# Changes to a nanobody directed at 2-iminobutanoate/2-iminopropanoate deaminase

The target is 2-iminobutanoate/2-iminopropanoate deaminase.

Target sequence: MSPKRIISTPLAPQPIGPYSQAVQVGNTVYLSGQIGMNVRTNEMVTGPIRDEAQQAFTNMKAVVEASGAKMSDVVKVNIFIRNFNDFPAINDVMKEFFQSPFPARSTVGVAELPKNARVEIESIVVIE

Starting nanobody, numbered sequentially along the chain: EVQLVESGGGLVQAGGSLRLFCAASGFTFGDTIEAWLRQAPGKRREWVALISDVGVINYAKSVKDRFTISRDNAKNTVSLQMNSLKPEDTAIYFCAKYLLLKYGPEVSWGQGTQVTVSS

Modelled complex:
């Protein structure tokens, strides 16, 4: 059985339940979903969806980097949104965090997210 | 650039206590997180305690209830009180100051201070 490495950074919200920010097995890192929680205050970012999404991606980037990877090592992103009217704004924010070649992506509408979030993102990283 | 200098490390017997200090050379305005991290021989650097500019504090599970982080704004220092020390706490301890910016943090690191806990 390959050993697990638990990834933890002060630059992303600390877990409030039975999960880790990310877990690495071999060269693959599995990240927990991130919502737009401000790491310095432990509060959700309010206001335009763009600001909430930017915080969510910033939190994800912090965990990616804590694993020793770069954003270009992200191979899959899953985006969960409460309202597809927000998709264009969330997509524009994602373009600020990734460059071609882009990761694989799924976007799914959901009824609810933790902390009444409007967006949650999770990702998988492969470190070569 | 803000310079960070750690002090207070040394050799201590298991069950003992040490207090580490991190002095900053300048003041940083903005959204910040100050943290203590440690690196044991053959291990990756891991964070152990953090305090944000608005007073949010978190600890790694392995040190919770034994370590206490605090900040003295007048002296521009962050300290780490380490009680009930175990041989597993042996590491080089680093302080770090993160300035949180829109596209990523800027980070300043100290050079580290050795803590050795004998059994």
């Amino acid at each position: 059985m390959s050993p697990k490495r638990i990834i933890s950074t002060p630059l992303a919200p600390q877990p409030i339940g039975p999960y880790s920010q990310a877990v690495q097995v071999g060269n693959t890192v599995y990240l927990s979903g991130q919502i737009g929680m401000n790491v310095r205050t432990n509060e959700m970012v309010t206001g335009p969806i763009r600001d909430e999404a930017q915080q969510a991606f910033t939190n994800m980037k912090a965990v990616v980097e804590a694993s020793g990877a770069k954003m270009s090592d992200v191979v899959k992103v899953n985006i969960f949104i409460r309202n597809f009217n927000d998709f264009p704004a969330i997509n524009d924010v994602m373009k600020e965090f990734f460059q071609s070649p882009f990761p694989a992506r799924s976007t799914v509408g959901v009824a609810e997210l933790p902390k009444n979030a409007r967006v949650e993102i999770e990702s998988i990283v492969v470190i070569e | 650039e803000v310079q960070l200098v750690e002090s207070g490390g040394g050799l201590v017997q298991a069950g003992g206590s040490l207090r580490l200090f991190c002095a900053a050379s300048g003041f940083t305005f903005g959204d910040t997180i100050e943290a203590w991290l440690r690196q044991a021989p053959g291990k990756r650097r891991e964070w152990v305690a953090l305090i944000s500019d608005v007073g949010v504090i978190n600890y790694a599970k392995s040190v919770k209830d034994r370590f206490t982080i605090s900040r003295d704004n007048a002296k521009n220092t962050v300290s780490l009180q380490m009680n009930s020390l175990k041989p597993e706490d042996t590491a080089i301890y680093f302080c770090a100051k993160y300035l949180l910016l829109k596209y990523g943090p800027e980070v300043s690191w100290g050079q580290g201070t050795q803590v050795t806990v004998s059994s």

All structures and binding effects here are computed predictions that only experiments could confirm.

## I33M/S52D

I33M/S52D is predicted to weaken binding greatly relative to the starting nanobody, which remains the parent. In the parent, CDR1 residue I33 rests against target V39, while CDR2 residue S52 hydrogen-bonds to the backbone of target R40. The candidate cannot be placed reliably on the target. Either the longer methionine or a carboxylate near the target backbone could be responsible.

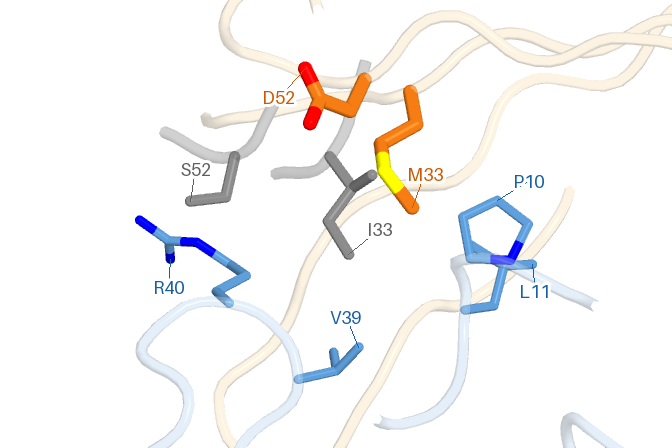
I33M/S52D with target P10, L11, V39 and R40, showing old side chains in gray, new ones in orange and target residues in blue. The close-ups each come from a single predicted structure, whose polar contacts are dashed; only those that persist from model to model count as bonds in the text.

## D31Q/K102H

Per the model, D31Q/K102H probably lowers affinity sharply. The parent's D31 forms a salt bridge with target R40, and K102 in CDR3 lies against target Q54. No dependable binding geometry emerges. Neutral glutamine cannot keep the salt bridge, a plausible cost that cannot be separated from that of K102H.

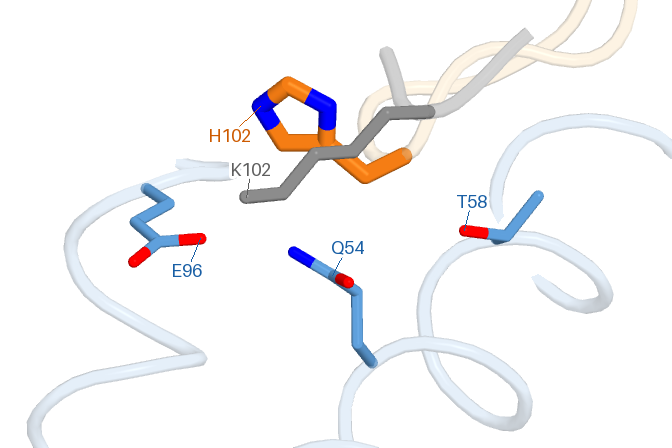
K102H with target Q54, T58 and E96.

## V54E/Y98I

Here V54E/Y98I is examined, and predicted binding is greatly diminished. In the parent, V54 in CDR2 touches target R40 and T41, and Y98 in CDR3 covers target P10 and L11. The candidate's contacts are unresolved. Losing the aromatic ring or the valine's nonpolar surface may outweigh any attraction between glutamate and target R40.

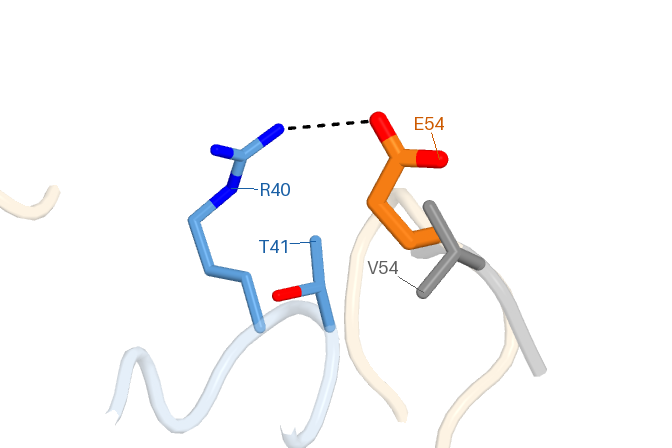
V54E with target R40 and T41.

## D31Q/I33W

D31Q/I33W probably makes a much worse binder, according to the prediction. It removes the charge that pairs with target R40 and puts a bulky indole where I33 meets target V39. Lost attraction and crowding are both plausible, but there is no trustworthy structure to distinguish them.

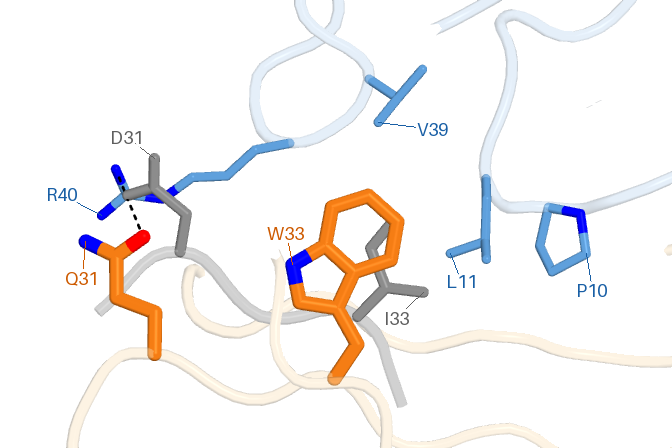
D31Q/I33W with target P10, L11, V39 and R40.

## V56I/Y103L

What V56I/Y103L does to predicted binding is weaken it. In CDR2, I56 keeps the valine's contacts with target R40 and T41 and also reaches N42. In CDR3, L103 retains the backbone hydrogen bond that Y103 makes to target K61. These contacts do not explain the decline, and the parent is kept.

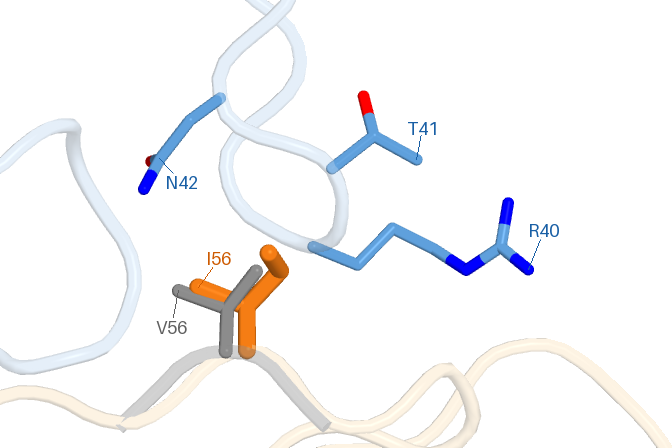
V56I with target R40, T41 and N42.

## S52E/V56Q

The model suggests that S52E/V56Q greatly lowers affinity. The parent fits small S52 against target R40 and nonpolar V56 against target R40 and T41. The candidate has no well-defined placement, perhaps because longer polar side chains fit poorly so close to this target loop.

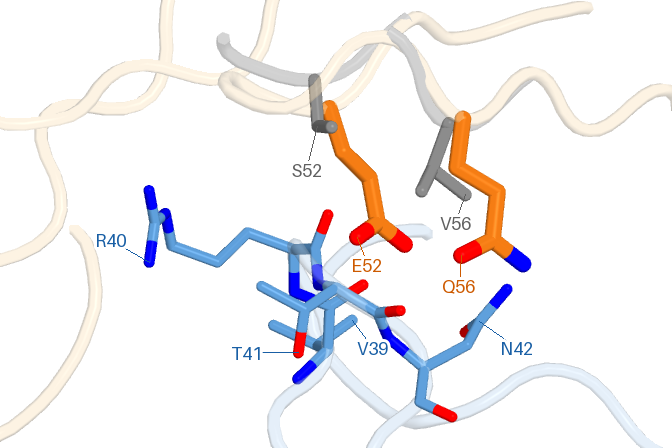
S52E/V56Q laid onto the parent's pose, with target V39, R40, T41 and N42.

## L50V/S52E/Y98L/K102N

With L50V/S52E/Y98L/K102N, computed binding is severely diminished. The parent's L50 and Y98 both meet target P10, so smaller side chains may leave that proline poorly covered. The contacts of S52 with target R40 and of K102 with target Q54 are also at risk. The complex is uncertain, and no single change can be blamed.

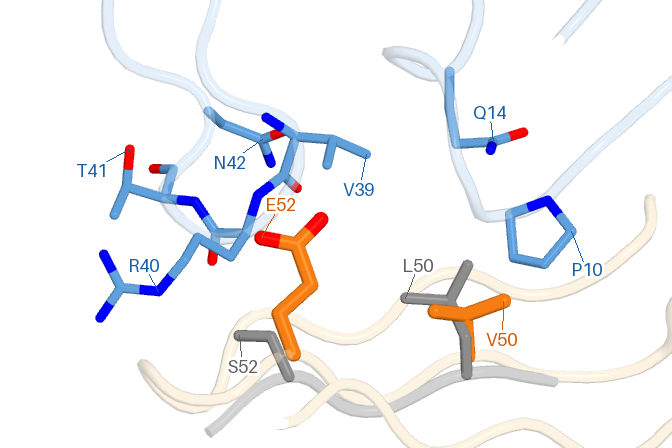
L50V/S52E laid onto the parent's pose, with target P10, Q14, V39, R40, T41 and N42.

## L50Q/S52E/V54Q/Y103W

L50Q/S52E/V54Q/Y103W is expected to give a much worse binder. Glutamines replace nonpolar residues that touch target P10, R40 and T41, glutamate replaces the hydrogen-bonding serine, and tryptophan adds bulk near target K61. No convincing arrangement is found, possibly because the CDR2 surface becomes too polar or crowded.

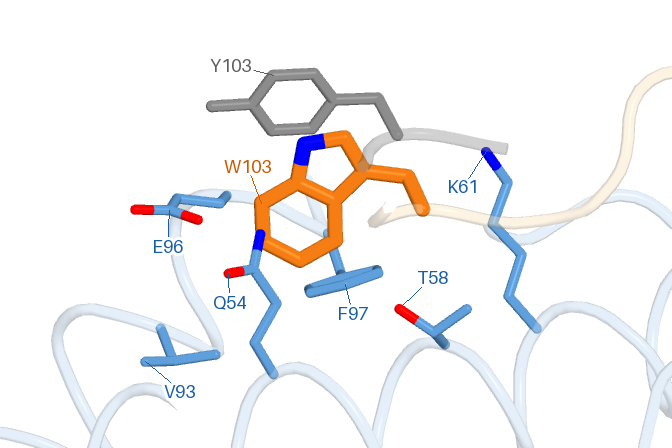
Y103W laid onto the parent's pose, with target Q54, T58, K61, V93, E96 and F97.

## S52T/Y103N

The predicted effect of S52T/Y103N is to strengthen binding, and this candidate becomes the parent. T52 preserves the serine's packing and its hydrogen bond to the backbone of target R40, while adding a methyl group. N103 makes no persistent contact, so the bond to target K61 disappears, and K102 no longer rests on target Q54. Threonine may steady CDR2, but the contacts alone do not account for the gain.

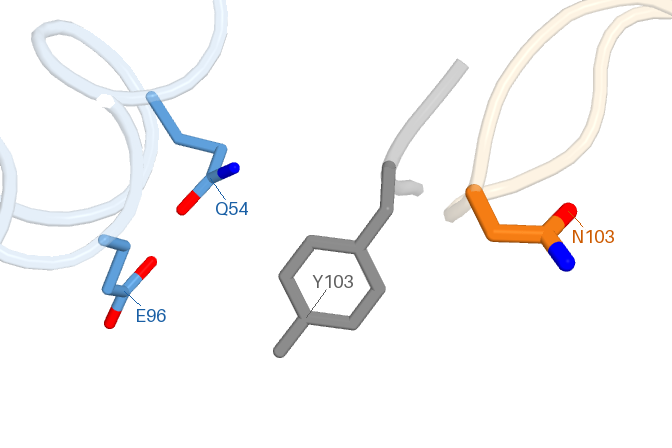
Y103N with target Q54 and E96.

## D31E/T52S

Per the model, D31E/T52S probably causes a large drop in affinity. Both parent residues engage target R40, D31 through a salt bridge and T52 through a hydrogen bond. The replacements keep the same functional groups, yet the candidate lacks a reliable binding mode. Loss of the threonine methyl may matter, although it is not tested alone.

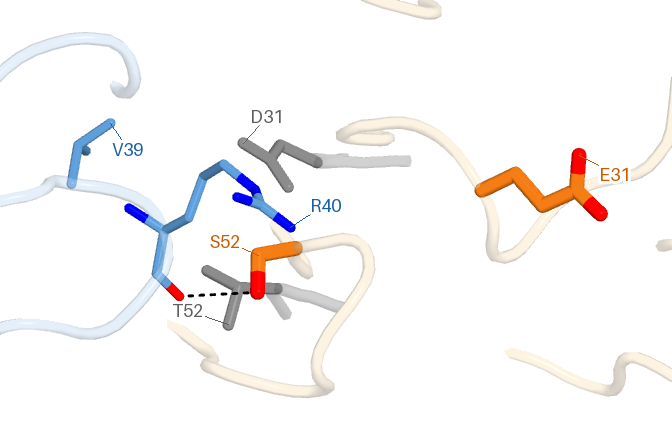
D31E/T52S with target V39 and R40.

## N58D/Y98V/L100F/P105L

Here N58D/Y98V/L100F/P105L is examined, and modelled binding falls steeply. In the parent, N58 touches target Q14, L100 touches target R40, and Y98 and P105 both meet target L11. The new contacts cannot be assigned. Valine may cover too little of the tyrosine's patch, or the larger residues at 100 and 105 may crowd the interface.

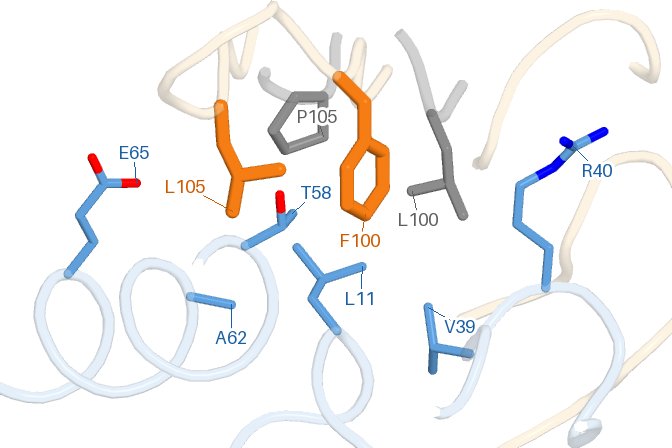
L100F/P105L with target L11, V39, R40, T58, A62 and E65.

## V56K/Y98M

The prediction marks V56K/Y98M as probably a far worse binder. V56, which lies against target T41, becomes a positive residue near target R40, and a flexible methionine replaces the ring over target P10 and L11. With no settled structure, charge repulsion and looser packing remain inferences.

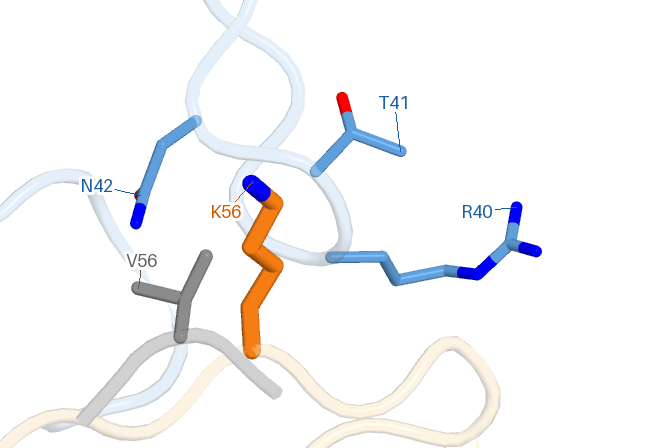
V56K with target R40, T41 and N42.

## F29S/D31E/L101I/P105A

F29S/D31E/L101I/P105A is predicted to strengthen binding, and all four changes pass into the parent. E31 keeps the salt bridge with target R40, and A105 keeps the contact with target L11. Binder positions 29 and 101 make no lasting contact before or after.

The unchanged N103 now hydrogen-bonds to target Q54, makes a backbone hydrogen bond to target K61 and rests against target F97. Replacing the rigid proline may let CDR3 settle differently, though no change is isolated. D31E, earlier part of a losing pair, is tolerated in this setting.

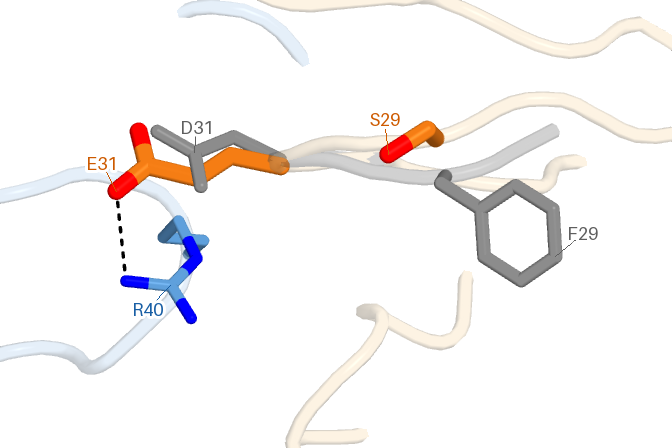
F29S/D31E with target R40.

## E31D/I33T/D53S/Y98H

According to the model, E31D/I33T/D53S/Y98H probably lowers affinity greatly. D53S removes a CDR2 salt bridge to target R40, and E31D shortens that arginine's other acidic partner. I33T and Y98H add polarity where the parent meets target P10, L11 and V39. The candidate's placement is uncertain, but both charge pairing and hydrophobic packing may suffer.

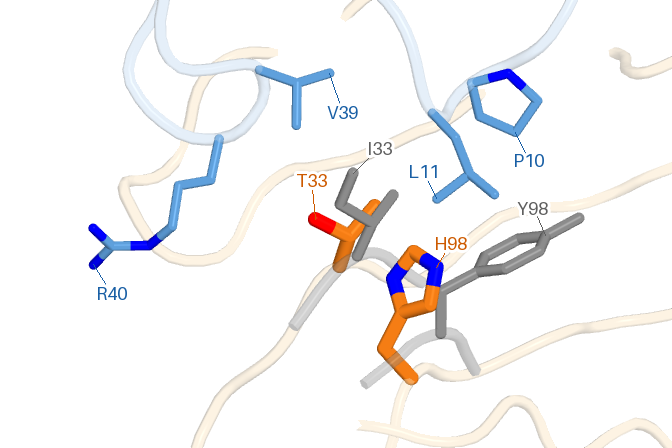
I33T/Y98H laid onto the parent's pose, with target P10, L11, V39 and R40.

## T52E/V56E

With T52E/V56E, predicted binding is again greatly diminished. Glutamates replace the threonine bonded to the backbone of target R40 and the valine beside target T41, and no credible complex results. Despite the nearby arginine, compact shape seems to matter more here than added negative charge.

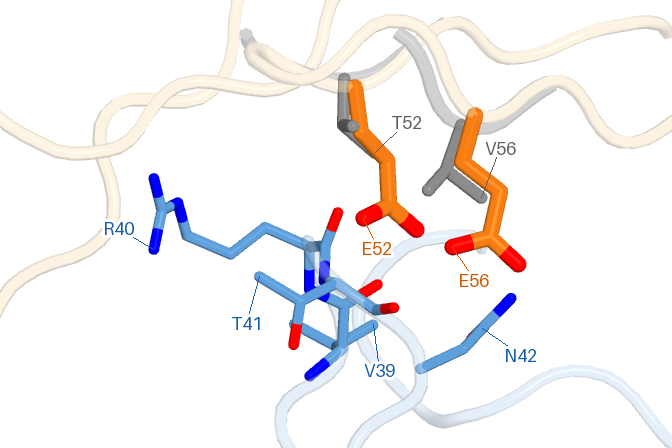
T52E/V56E laid onto the parent's pose, with target V39, R40, T41 and N42.

## N58A/G104D

N58A/G104D is modelled as probably a better binder and becomes the parent. Whereas G104 only grazes target T58, D104 forms a salt bridge with K61 on a target helix, although it also approaches the like-charged E65. A58 gives up most of the asparagine's contact with target Q14. The salt bridge is a plausible source of the gain, but neither change is tested alone.

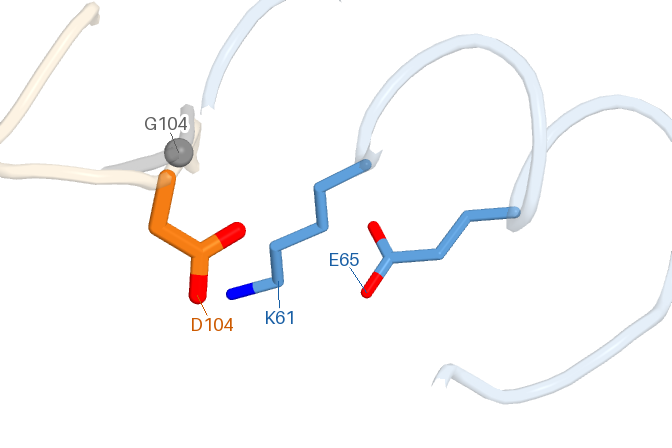
G104D with target K61 and E65.

## D53T/L100Y/K102E/N103V

What D53T/L100Y/K102E/N103V does to predicted binding is weaken it severely, so the parent stands. D53T removes a salt bridge to target R40, and L100Y enlarges a residue lying against it. K102E puts an acid near target E96, while valine lacks the polar side chain of N103, which in this parent hydrogen-bonds to target T58 and E96. Any of these could contribute, as the new geometry is unresolved.

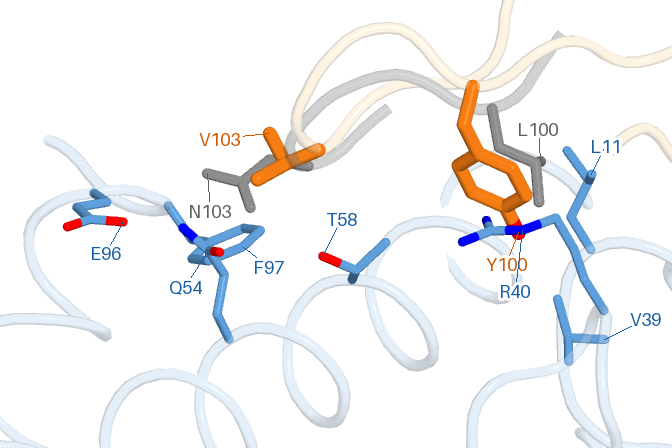
L100Y/N103V with target L11, V39, R40, Q54, T58, E96 and F97.

## F29S/D31E/S52T/N58A/L101I/Y103N/G104D/P105A

The best design is the N58A/G104D candidate, which carries all the retained changes. It is predicted to bind far better than the starting nanobody, with a confidently modelled interface.

Final sequence: EVQLVESGGGLVQAGGSLRLFCAASGFTSGETIEAWLRQAPGKRREWVALITDVGVIAYAKSVKDRFTISRDNAKNTVSLQMNSLKPEDTAIYFCAKYLLIKNDAEVSWGQGTQVTVSS

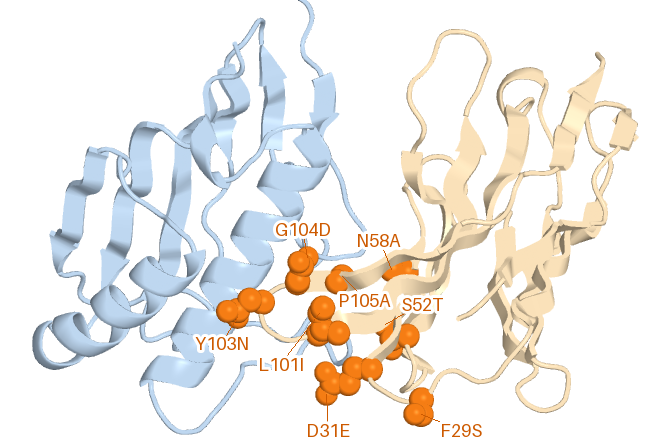
The whole final complex, with the target pale blue, the binder pale orange and side chains that differ from the start as orange spheres.

The predictions favor a binder that surrounds target R40 with acids at 31 and 53, a small hydroxyl-bearing residue such as threonine at 52, and aliphatic V54 and L100, with V56 beside target T41. Target P10 and L11 appear to suit nonpolar and aromatic cover from I33, L50, Y98, A105 and framework W47, which is never varied and also hydrogen-bonds to target S8. The target helices appear to suit polar CDR3 residues, with N103 hydrogen-bonding to target T58 and E96 and D104 pairing with target K61.

The predictions disfavor candidates that put an acid at binder position 52, neutralize 31 or 53, place long polar side chains at 54 or 56, enlarge L100, or replace I33 or Y98. Because every candidate combines changes, these preferences are inferred from recurring patterns.